The starting design is a small binder of 87 residues, built from helices, and its target is an acyl-CoA thioesterase from Acuticoccus, an enzyme of the family that cuts acyl-CoA into a free acid and coenzyme A. The sequence shown may be only one domain of it.

Target sequence: MRDFTKSRIIEWGECDAAGIVYYPHYYMWMDNHFHAFGRSLGVDQRMLKEAYGLLGTPLVDTGCRFRAPATYGDELQVTLVLAAIGTSSLNLHYRFARGDTVTAEGRETRVFVRSEGEGIVTAPIPEDVRAAFTPYLAPVEA
Starting design: SKEEEILKFLEENAESEEEKKVLKEYKKLIKEDPEYAGDNLVEAYESAREQGKSEEEIFEYLMDLLKINVKILKKAQKAKKRKKKKQ

Backbone model:
Amino acid sequence: MRDFTKSRIIEWGECDAAGIVYYPHYYMWMDNHFHAFGRSLGVDQRMLKEAYGLLGTPLVDTGCRFRAPATYGDELQVTLVLAAIGTSSLNLHYRFARGDTVTAEGRETRVFVRSEGEGIVTAPIPEDVRAAFTPYLAPVEA
Amino acid sequence: SKEEEILKFLEENAESEEEKKVLKEYKKLIKEDPEYAGDNLVEAYESAREQGKSEEEIFEYLMDLLKINVKILKKAQKAKKRKKKKQ
């Protein structure tokens, strides 16, 4: 099982007046990390469109649990694994950590969509795209 | 470029005919459509380095990735040709 981990430094403008990360940035960081993950696998949004005609991977659910504060200048490791891969969906889990201290844990549920007529419908994950994601599927507790 | 350095690393370590074939196909695809040459190998390499993986582990990871990417790129190229025919 693999994970997708990158580090980032917390910038001054990402903090509130108390000097602690303003919480919406965690959601931006999850979104940015998901797209970086897709790029690292060669299945970013542009490639999904060009190879498979997909419109995107919108969120249907998201959330975070905040465990400890993070401040300007902290180096956070952002770790992504897949908790599940459905027919048309991904369940993503994110861990934010400063060294051994978890600052937040996040989740996203995304679905693959395509055009159908003038509307948008869910679409199955293409086989090769699923193969790219599969090594990142974390074991599920029984 | 960093991507070119990574490709050279992969070529120097490829042993099987399958591995050599995948690398040859990938290079052909990005030569024909340079817009597909991107940051995917660089981001994959750097993520694996940040996780402390050995060069052997990085090689295996990147080769597995390229096997999938060649299939996806061929599909993208085929779709692009169909678009040109309709114009």

How does the binder sit? Its third and fourth helices do most of the work. On helix 3, E43 forms salt bridges with the target's K6 and R39, while S47, E50 and Q51 reach the target's first strand and the loop before it. Along helix 4, Y61 and D64 meet the target's R2, L65 meets L41, I68 and K71 lie by D128, and I72, L73, K75 and A76 line the target helix that runs from R46 to Y52. In the loop before helix 3, E35 and Y36 touch R46 and M47.

Structures and binding effects here are all model predictions, and experiments might show something different. The parent is always the best design so far, and each trial starts from it.

## Trial 1: E35K/I68L

Q: The binder's E35 makes a hydrogen bond to the target's R46 through its backbone, and I68 rests against D128, A131 and A132. What is E35K/I68L likely to do to binding?

A: Diminish it, the model predicts, so the parent stays. L68 keeps all three of the isoleucine's neighbors. K35 gives up R46 and forms a salt bridge with the target's E50 instead. A lysine near R46 may be unwelcome because like charges repel, but the two mutations came together and neither can be blamed alone.

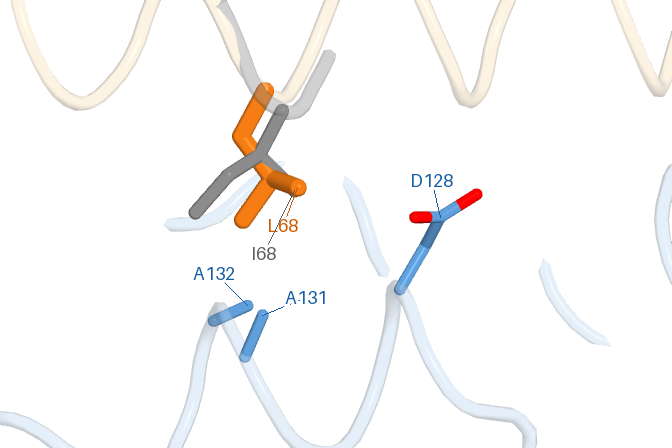
I68L in close-up, with the old side chain gray, the new one orange and the target's D128, A131 and A132 blue. The close-ups each come from a single predicted structure, whose polar contacts are dashed; only those that persist from model to model count as bonds in the text.

## Trial 2: E43R/K75A

Q: E43 holds K6 and R39 by salt bridges and lies against the target's S40. K75 lies along Y52. Is binding lost with E43R/K75A?

A: Yes, predicted binding declines sharply, and the parent is kept. The model no longer places this variant reliably, so there are no new contacts to read. A likely factor is charge: arginine puts a positive group where the target already has two. The loss of K75 may contribute as well.

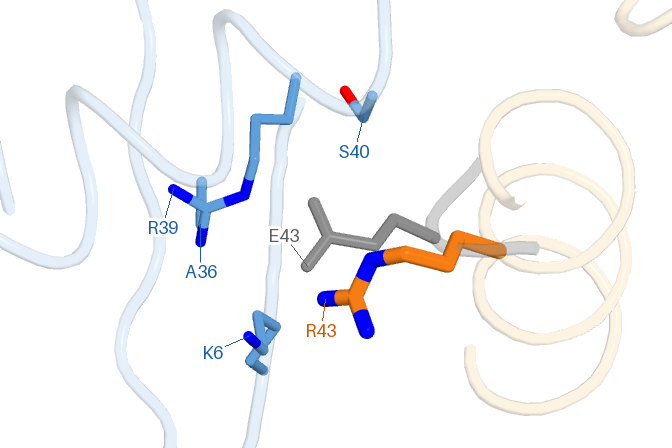
E43R in close-up, beside the target's K6, A36, R39 and S40.

## Trial 3: N40S/I72V

Q: The binder's N40 touches the target's S40, and I72 sits among M47, Y52 and D128. Would you be so kind as to tell me whether the N40S/I72V variant is predicted to bind more tightly or more loosely than the parent?

A: Neither; it is predicted to bind about as well, and the parent stays. The binder's new S40 forms hydrogen bonds to the target's backbone at R39, S40 and G42. V72 keeps M47 and Y52 but leaves D128, to which K75 now forms a salt bridge. Valine is only slightly smaller than isoleucine and just as greasy, which probably helps it fit.

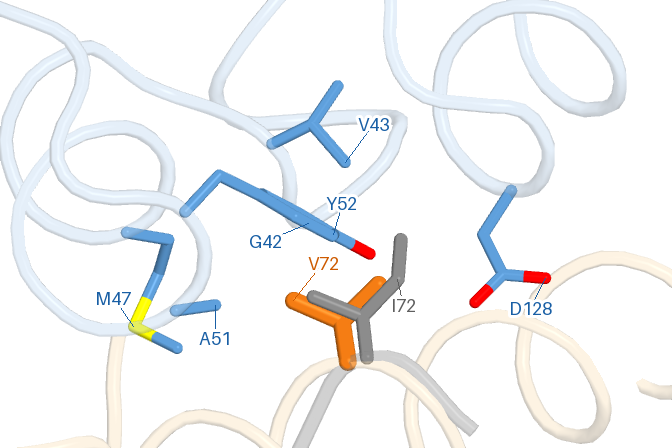
I72V in close-up, beside the target's G42, V43, M47, A51, Y52 and D128.

## Trial 4: E43S/S47A

Q: E43 is again the residue bridging to K6 and R39. One turn along, S47 touches F4 and hydrogen-bonds to the backbone of T5. Does E43S/S47A compromise predicted binding relative to the parent?

A: Yes, badly, and the parent stands. The binder's placement is again uncertain, so the new side chains can't be read in contact. Serine carries no charge to answer K6 and R39, and alanine can't make the side-chain hydrogen bond that S47 made. Either loss could matter, and the trial doesn't separate them.

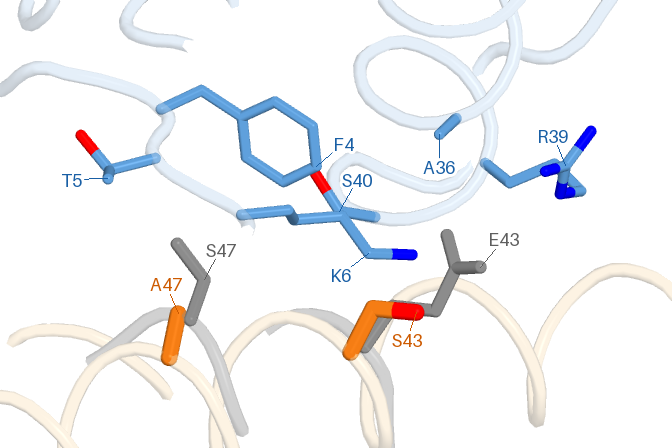
E43S and S47A, with the variant laid onto the earlier design's pose, beside the target's F4, T5, K6, A36, R39 and S40.

## Trial 5: E43K/I68L

Q: Now E43 becomes lysine, while I68, the neighbor of D128, A131 and A132, becomes leucine. Is predicted binding to the target diminished in the E43K/I68L variant?

A: Yes, heavily diminished, and the parent remains. No dependable pose survives. I68L also appeared beside E35K, where the predicted loss was smaller, so suspicion falls on E43K. Lysine would face K6 and R39 with the same charge they carry. That is an inference, since E43K was never tried alone.

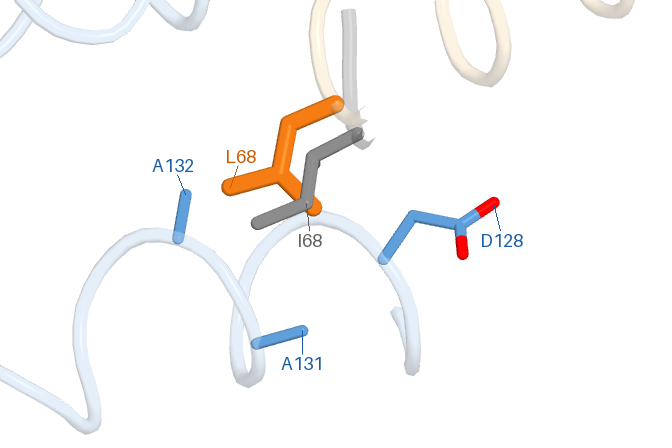
I68L, with the variant laid onto the earlier design's pose, beside the target's D128, A131 and A132.

## Trial 6: E35D/K71Y

Q: E35 offers its backbone to R46, and K71 lies beside D128. Would the E35D/K71Y variant be a stronger or a weaker candidate for binding the target?

A: Much weaker, by the model's reckoning, so the parent holds its place. The pose is too uncertain to show what D35 or Y71 would touch. Aspartate keeps the charge of glutamate, whereas tyrosine removes a positive charge from beside D128. That second change may be the costlier one, but nothing here isolates it.

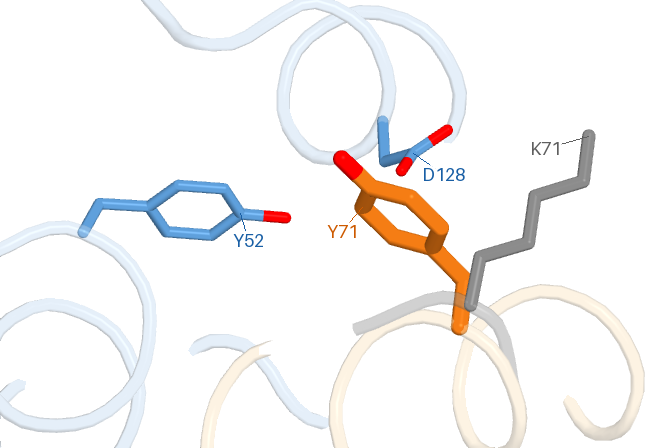
K71Y, with the variant laid onto the earlier design's pose, beside the target's Y52 and D128.

## Trial 7: S47Q/I68N

Q: S47 touches F4 and hydrogen-bonds to the backbone of T5. I68 covers D128, A131 and A132. What is S47Q/I68N likely to do to binding?

A: Enhance it, the model predicts, and this variant becomes the parent. Q47 keeps both of the serine's contacts. N68 trades the greasy contact for a hydrogen bond to the backbone of D128, and L65 loses its touch on L41. Glutamine's longer side chain may fill more of the space by F4, but the gain belongs to the pair.

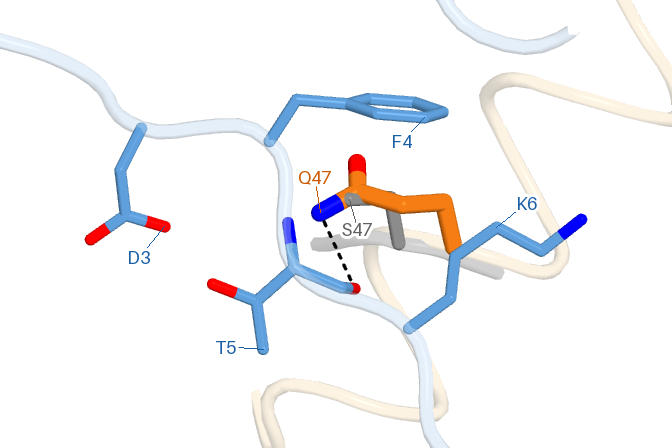
S47Q in close-up, beside the target's D3, F4, T5 and K6.

## Trial 8: Y61E/K71E

Q: Y61 lies against R2 and hydrogen-bonds to the target's Y136, while K71 sits by D128. Is binding lost with Y61E/K71E?

A: Yes, predicted binding declines, though less drastically than in the worst cases so far, and the parent stays. E61 still meets R2 but loses Y136. E71 has only a faint contact with D128, perhaps because the two negative charges repel. Elsewhere, E43 lets go of R39, while N40 and L65 pick up S40 and L41.

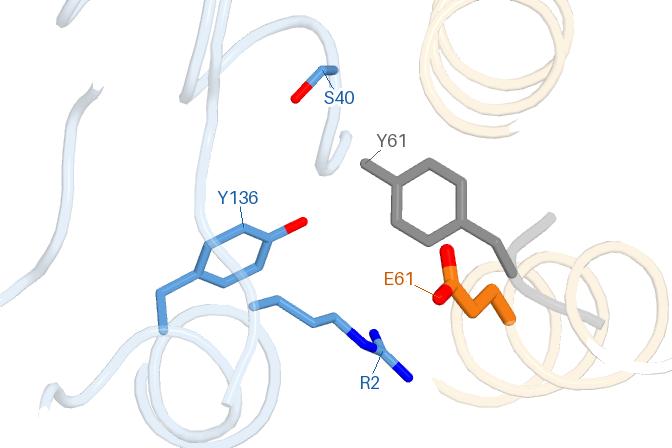
Y61E in close-up, beside the target's R2, S40 and Y136.

## Trial 9: A44L/N68S

Q: The binder's small A44 rests on the target's S40, and N68 hydrogen-bonds to the backbone of D128. Would you kindly say whether the A44L/N68S variant is predicted to bind more tightly or more loosely than the parent?

A: Far more loosely, unfortunately, and the parent is retained. L44 leaves S40 and only grazes Y136, and S68 has just a slight contact with D128 and A132. Leucine offers nothing polar to this partly polar patch, which may be one cause. The shares of the two mutations can't be told apart.

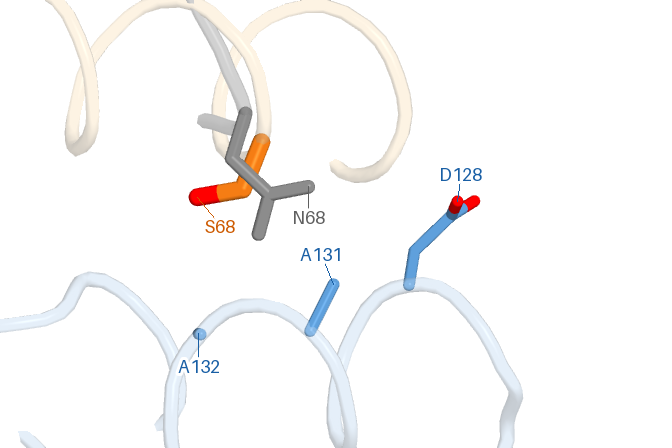
N68S in close-up, beside the target's D128, A131 and A132.

## Trial 10: E50P

Q: On helix 3, the binder's E50 lies against K6 and hydrogen-bonds to the backbone of S7. Does E50P compromise predicted binding relative to the parent?

A: No, it matches the parent, which stays in place. P50 holds no lasting contact with the target, Q51 loses its hydrogen bond to the side chain of D3, and Y61 loses the one to Y136. So many losses at so little predicted cost suggest that E50's own contacts contribute little.

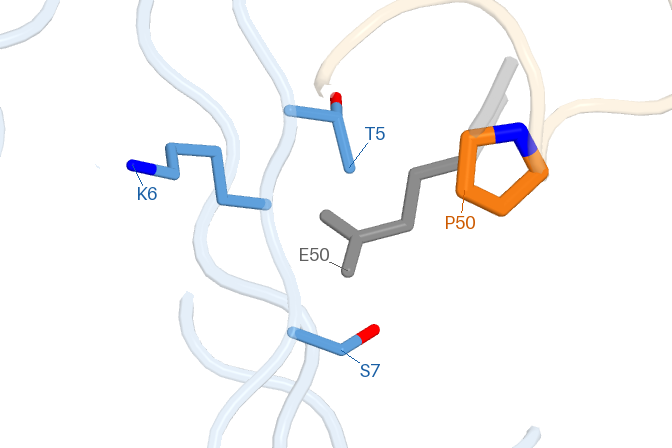
E50P in close-up, beside the target's T5, K6 and S7.

## Trial 11: Q47A/Y61Q

Q: Q47 touches F4 and hydrogen-bonds to the backbone of T5. Y61 meets R2 and Y136. Is predicted binding diminished in the Q47A/Y61Q variant?

A: No, it is undiminished, but it is no better either, so the parent continues. A47 keeps F4 and loses the hydrogen bond. Q61 keeps R2 and loses Y136. Meanwhile Q51 settles against D3 and L65 against L41, which may offset the losses, although the binder's E50 now sits near the target's E75, which has the same charge.

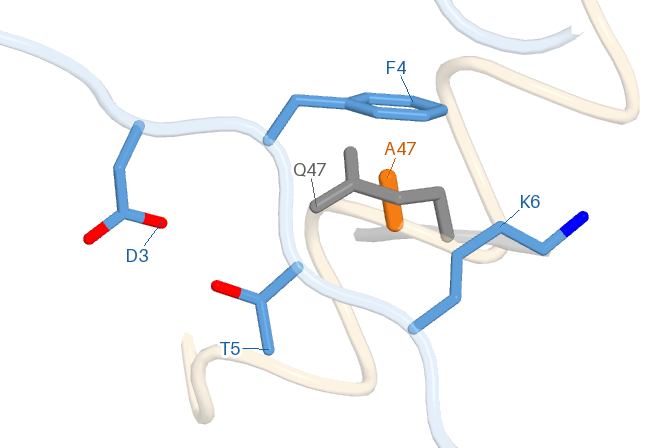
Q47A in close-up, beside the target's D3, F4, T5 and K6.

## Trial 12: I72L/K75S

Q: I72 nestles among M47, Y52 and D128, and K75 lies along Y52. Would the I72L/K75S variant be a stronger or a weaker candidate for binding?

A: Far weaker, it is predicted, and the parent stays. Yet L72 still reaches Y52 and D128 and adds V43 and V129, losing only M47, and S75 still touches Y52. The contacts don't explain so large a drop. Leucine is as greasy as isoleucine but differently shaped, so fit may matter here.

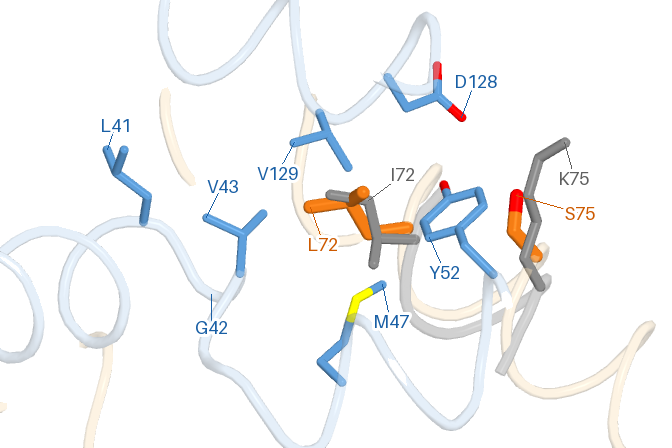
I72L and K75S in close-up, beside the target's L41, G42, V43, M47, Y52, D128 and V129.

## Trial 13: E35I/I72A

Q: In this parent E35 has only a light contact with R46, while I72 keeps M47, Y52 and D128. What is E35I/I72A likely to do to binding?

A: Diminish it greatly, the model predicts, so the parent is unchanged. The pose can't be trusted, and no new contacts can be listed. Alanine is much smaller than isoleucine and would probably leave space beside M47 and Y52. E35I also removes a negative charge near R46, so the blame stays shared.

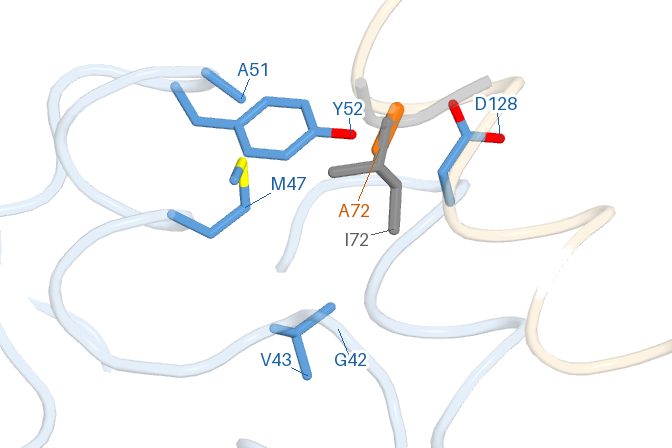
I72A, with the variant laid onto the earlier design's pose, beside the target's G42, V43, M47, A51, Y52 and D128.

## Trial 14: E50L

Q: E50 returns, with its contact to K6 and its hydrogen bond to the backbone of S7. This time it becomes leucine. Is binding lost with E50L?

A: Yes, predicted binding declines, and the parent stays. L50 finds no steady partner on the target, just as P50 didn't, while N40, L65 and N68 gain contacts with S40, L41 and D128. Since proline lost the same contacts without a predicted penalty, the contacts don't explain this result.

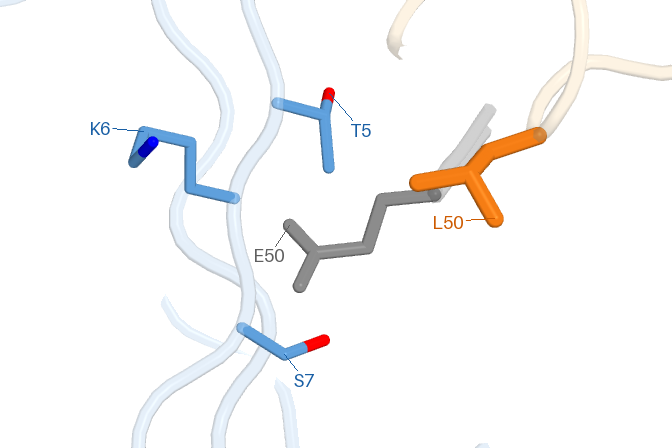
E50L in close-up, beside the target's T5, K6 and S7.

## Trial 15: L65V/I72E

Q: L65 lightly touches R2, S40 and L41, and I72 fills its place by M47, Y52 and D128. Would you tell me, please, whether the L65V/I72E variant is predicted to bind more tightly or more loosely than the parent?

A: Far more loosely, and the parent stays. The model can't settle on a pose. A glutamate at position 72 would bring a negative charge toward D128 and into greasy surroundings, which probably hurts. L65V is the gentler change, but its share is unknown.

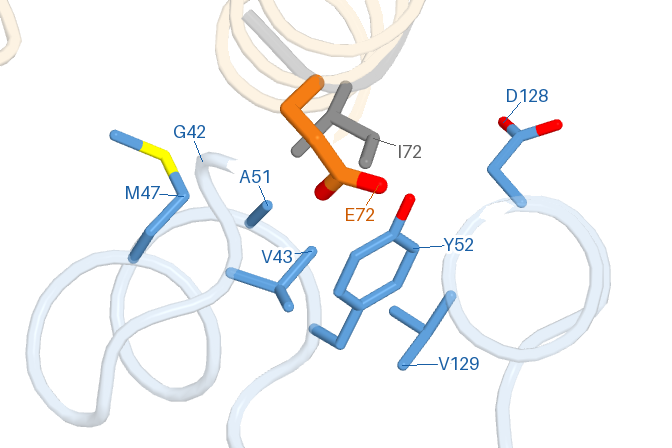
I72E, with the variant laid onto the earlier design's pose, beside the target's G42, V43, M47, A51, Y52, D128 and V129.

## Trial 16: E4K/A44Q

Q: E4, on helix 1, has no steady contact with the target. A44 rests on S40. Does E4K/A44Q compromise predicted binding relative to the parent?

A: No, it's a predicted improvement, and this variant becomes the parent. K4 still touches nothing on the target. Q44 keeps S40 and adds hydrogen bonds to R2, S40 and Y136, probably because its longer, polar side chain can reach them. The salt bridges from E43 to R39 and from D64 to R2 disappear, while E43 gains F4.

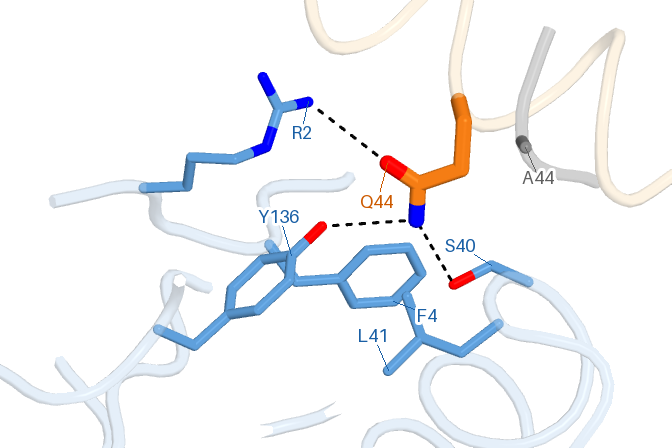
A44Q in close-up, beside the target's R2, F4, S40, L41 and Y136.

## Trial 17: Q44S

Q: The binder's Q44 now hydrogen-bonds to R2, S40 and Y136. Is predicted binding diminished in the Q44S variant?

A: Yes, diminished, and the parent stays. S44 keeps only a hydrogen bond to the backbone of the target's S40. Its side chain is polar too but shorter, which probably costs it R2 and Y136. K75 gains a salt bridge with D128 and leaves A51. With a single mutation, the predicted loss belongs to Q44S.

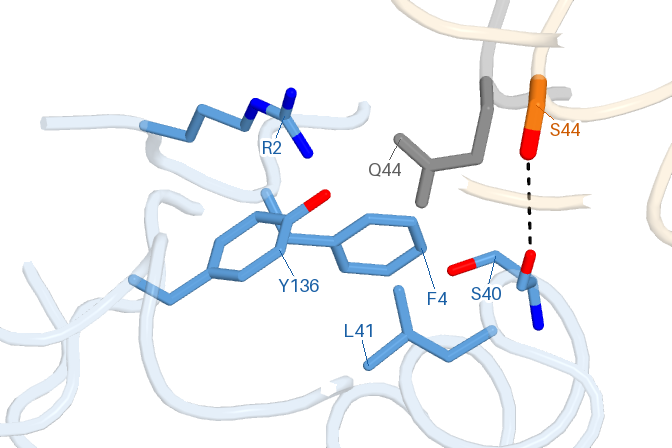
Q44S in close-up, beside the target's R2, F4, S40, L41 and Y136.

## Trial 18: Q51N/L65A

Q: Q51 hydrogen-bonds to both the backbone and the side chain of D3, and L65 lies on L41. Would the Q51N/L65A variant be a stronger or a weaker candidate for binding?

A: Much weaker, it is predicted, and the parent remains. Neither N51 nor A65 keeps a steady contact with the target, and Q44 loses its hydrogen bond to Y136. Both new side chains are shorter than the old, so lost reach is a plausible reason, with the shares unknown.

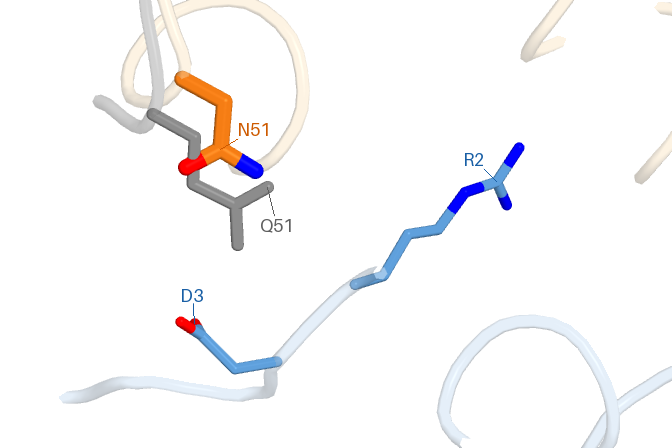
Q51N in close-up, beside the target's R2 and D3.

## Trial 19: N68I

Q: N68 lies by D128 and hydrogen-bonds to its backbone. What is N68I, which restores the starting residue, likely to do to binding?

A: Enhance it, the model predicts, and the variant becomes the parent. I68 gives up the hydrogen bond but touches D128, A131 and A132 again. Greasy contact with the two alanines probably outweighs the lost bond. It also suggests that, in trial 7, the benefit came more from S47Q than from I68N, unless the surroundings changed what position 68 prefers.

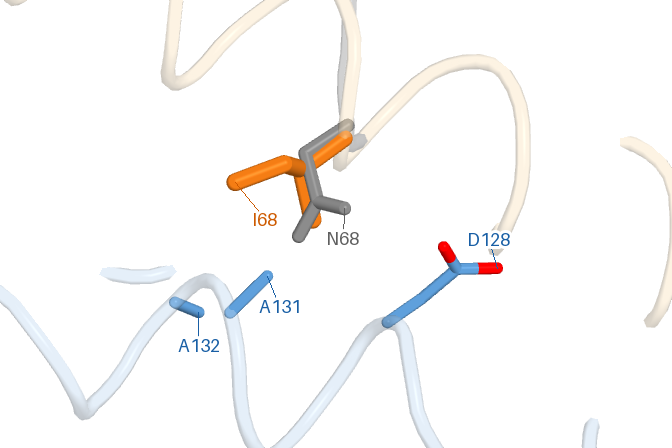
N68I in close-up, beside the target's D128, A131 and A132.

## The design that remains

The last parent is the overall best, predicted to bind far better than the starting design. It differs from the start by E4K, A44Q and S47Q.

Final design: SKEKEILKFLEENAESEEEKKVLKEYKKLIKEDPEYAGDNLVEQYEQAREQGKSEEEIFEYLMDLLKINVKILKKAQKAKKRKKKKQ

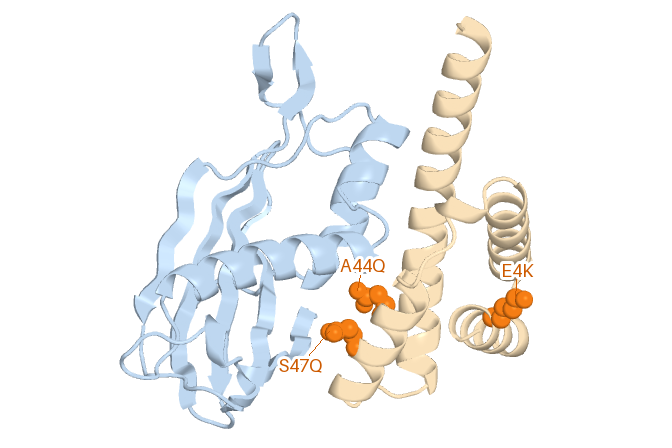
The whole final complex, with the target pale blue, the binder pale orange and the side chains that differ from the start shown as orange spheres.

## What this target wants from a binder

The predictions favor a negative charge at position 43, facing the target's K6. Arginine, lysine and serine there all came with large predicted losses, though always beside another mutation. Position 44 favors a polar side chain long enough to reach S40 and Y136: glutamine is predicted to beat serine directly. Glutamine suits position 47 beside F4, but alanine was tolerated there alongside Y61Q, so the preference is mild. At position 51, glutamine holds D3; shortening it coincided with a large loss, shared with L65A.

On helix 4, position 72 wants a greasy side chain of the right shape by M47 and Y52. Valine was tolerated; leucine, alanine and glutamate all came with large losses, each in company. Isoleucine at 68 is predicted to beat asparagine in the final setting, and L65 is best left as leucine on L41. Near D128, a lysine at 71 looks safer than glutamate or tyrosine. Y61 is useful against R2 and Y136, yet glutamine was tolerated.

What should a designer avoid? Above all, positive charge facing K6 and R39, negative charge facing D128, and side chains too short to reach their partners. Position 50 carries less weight, but leucine is still best avoided there.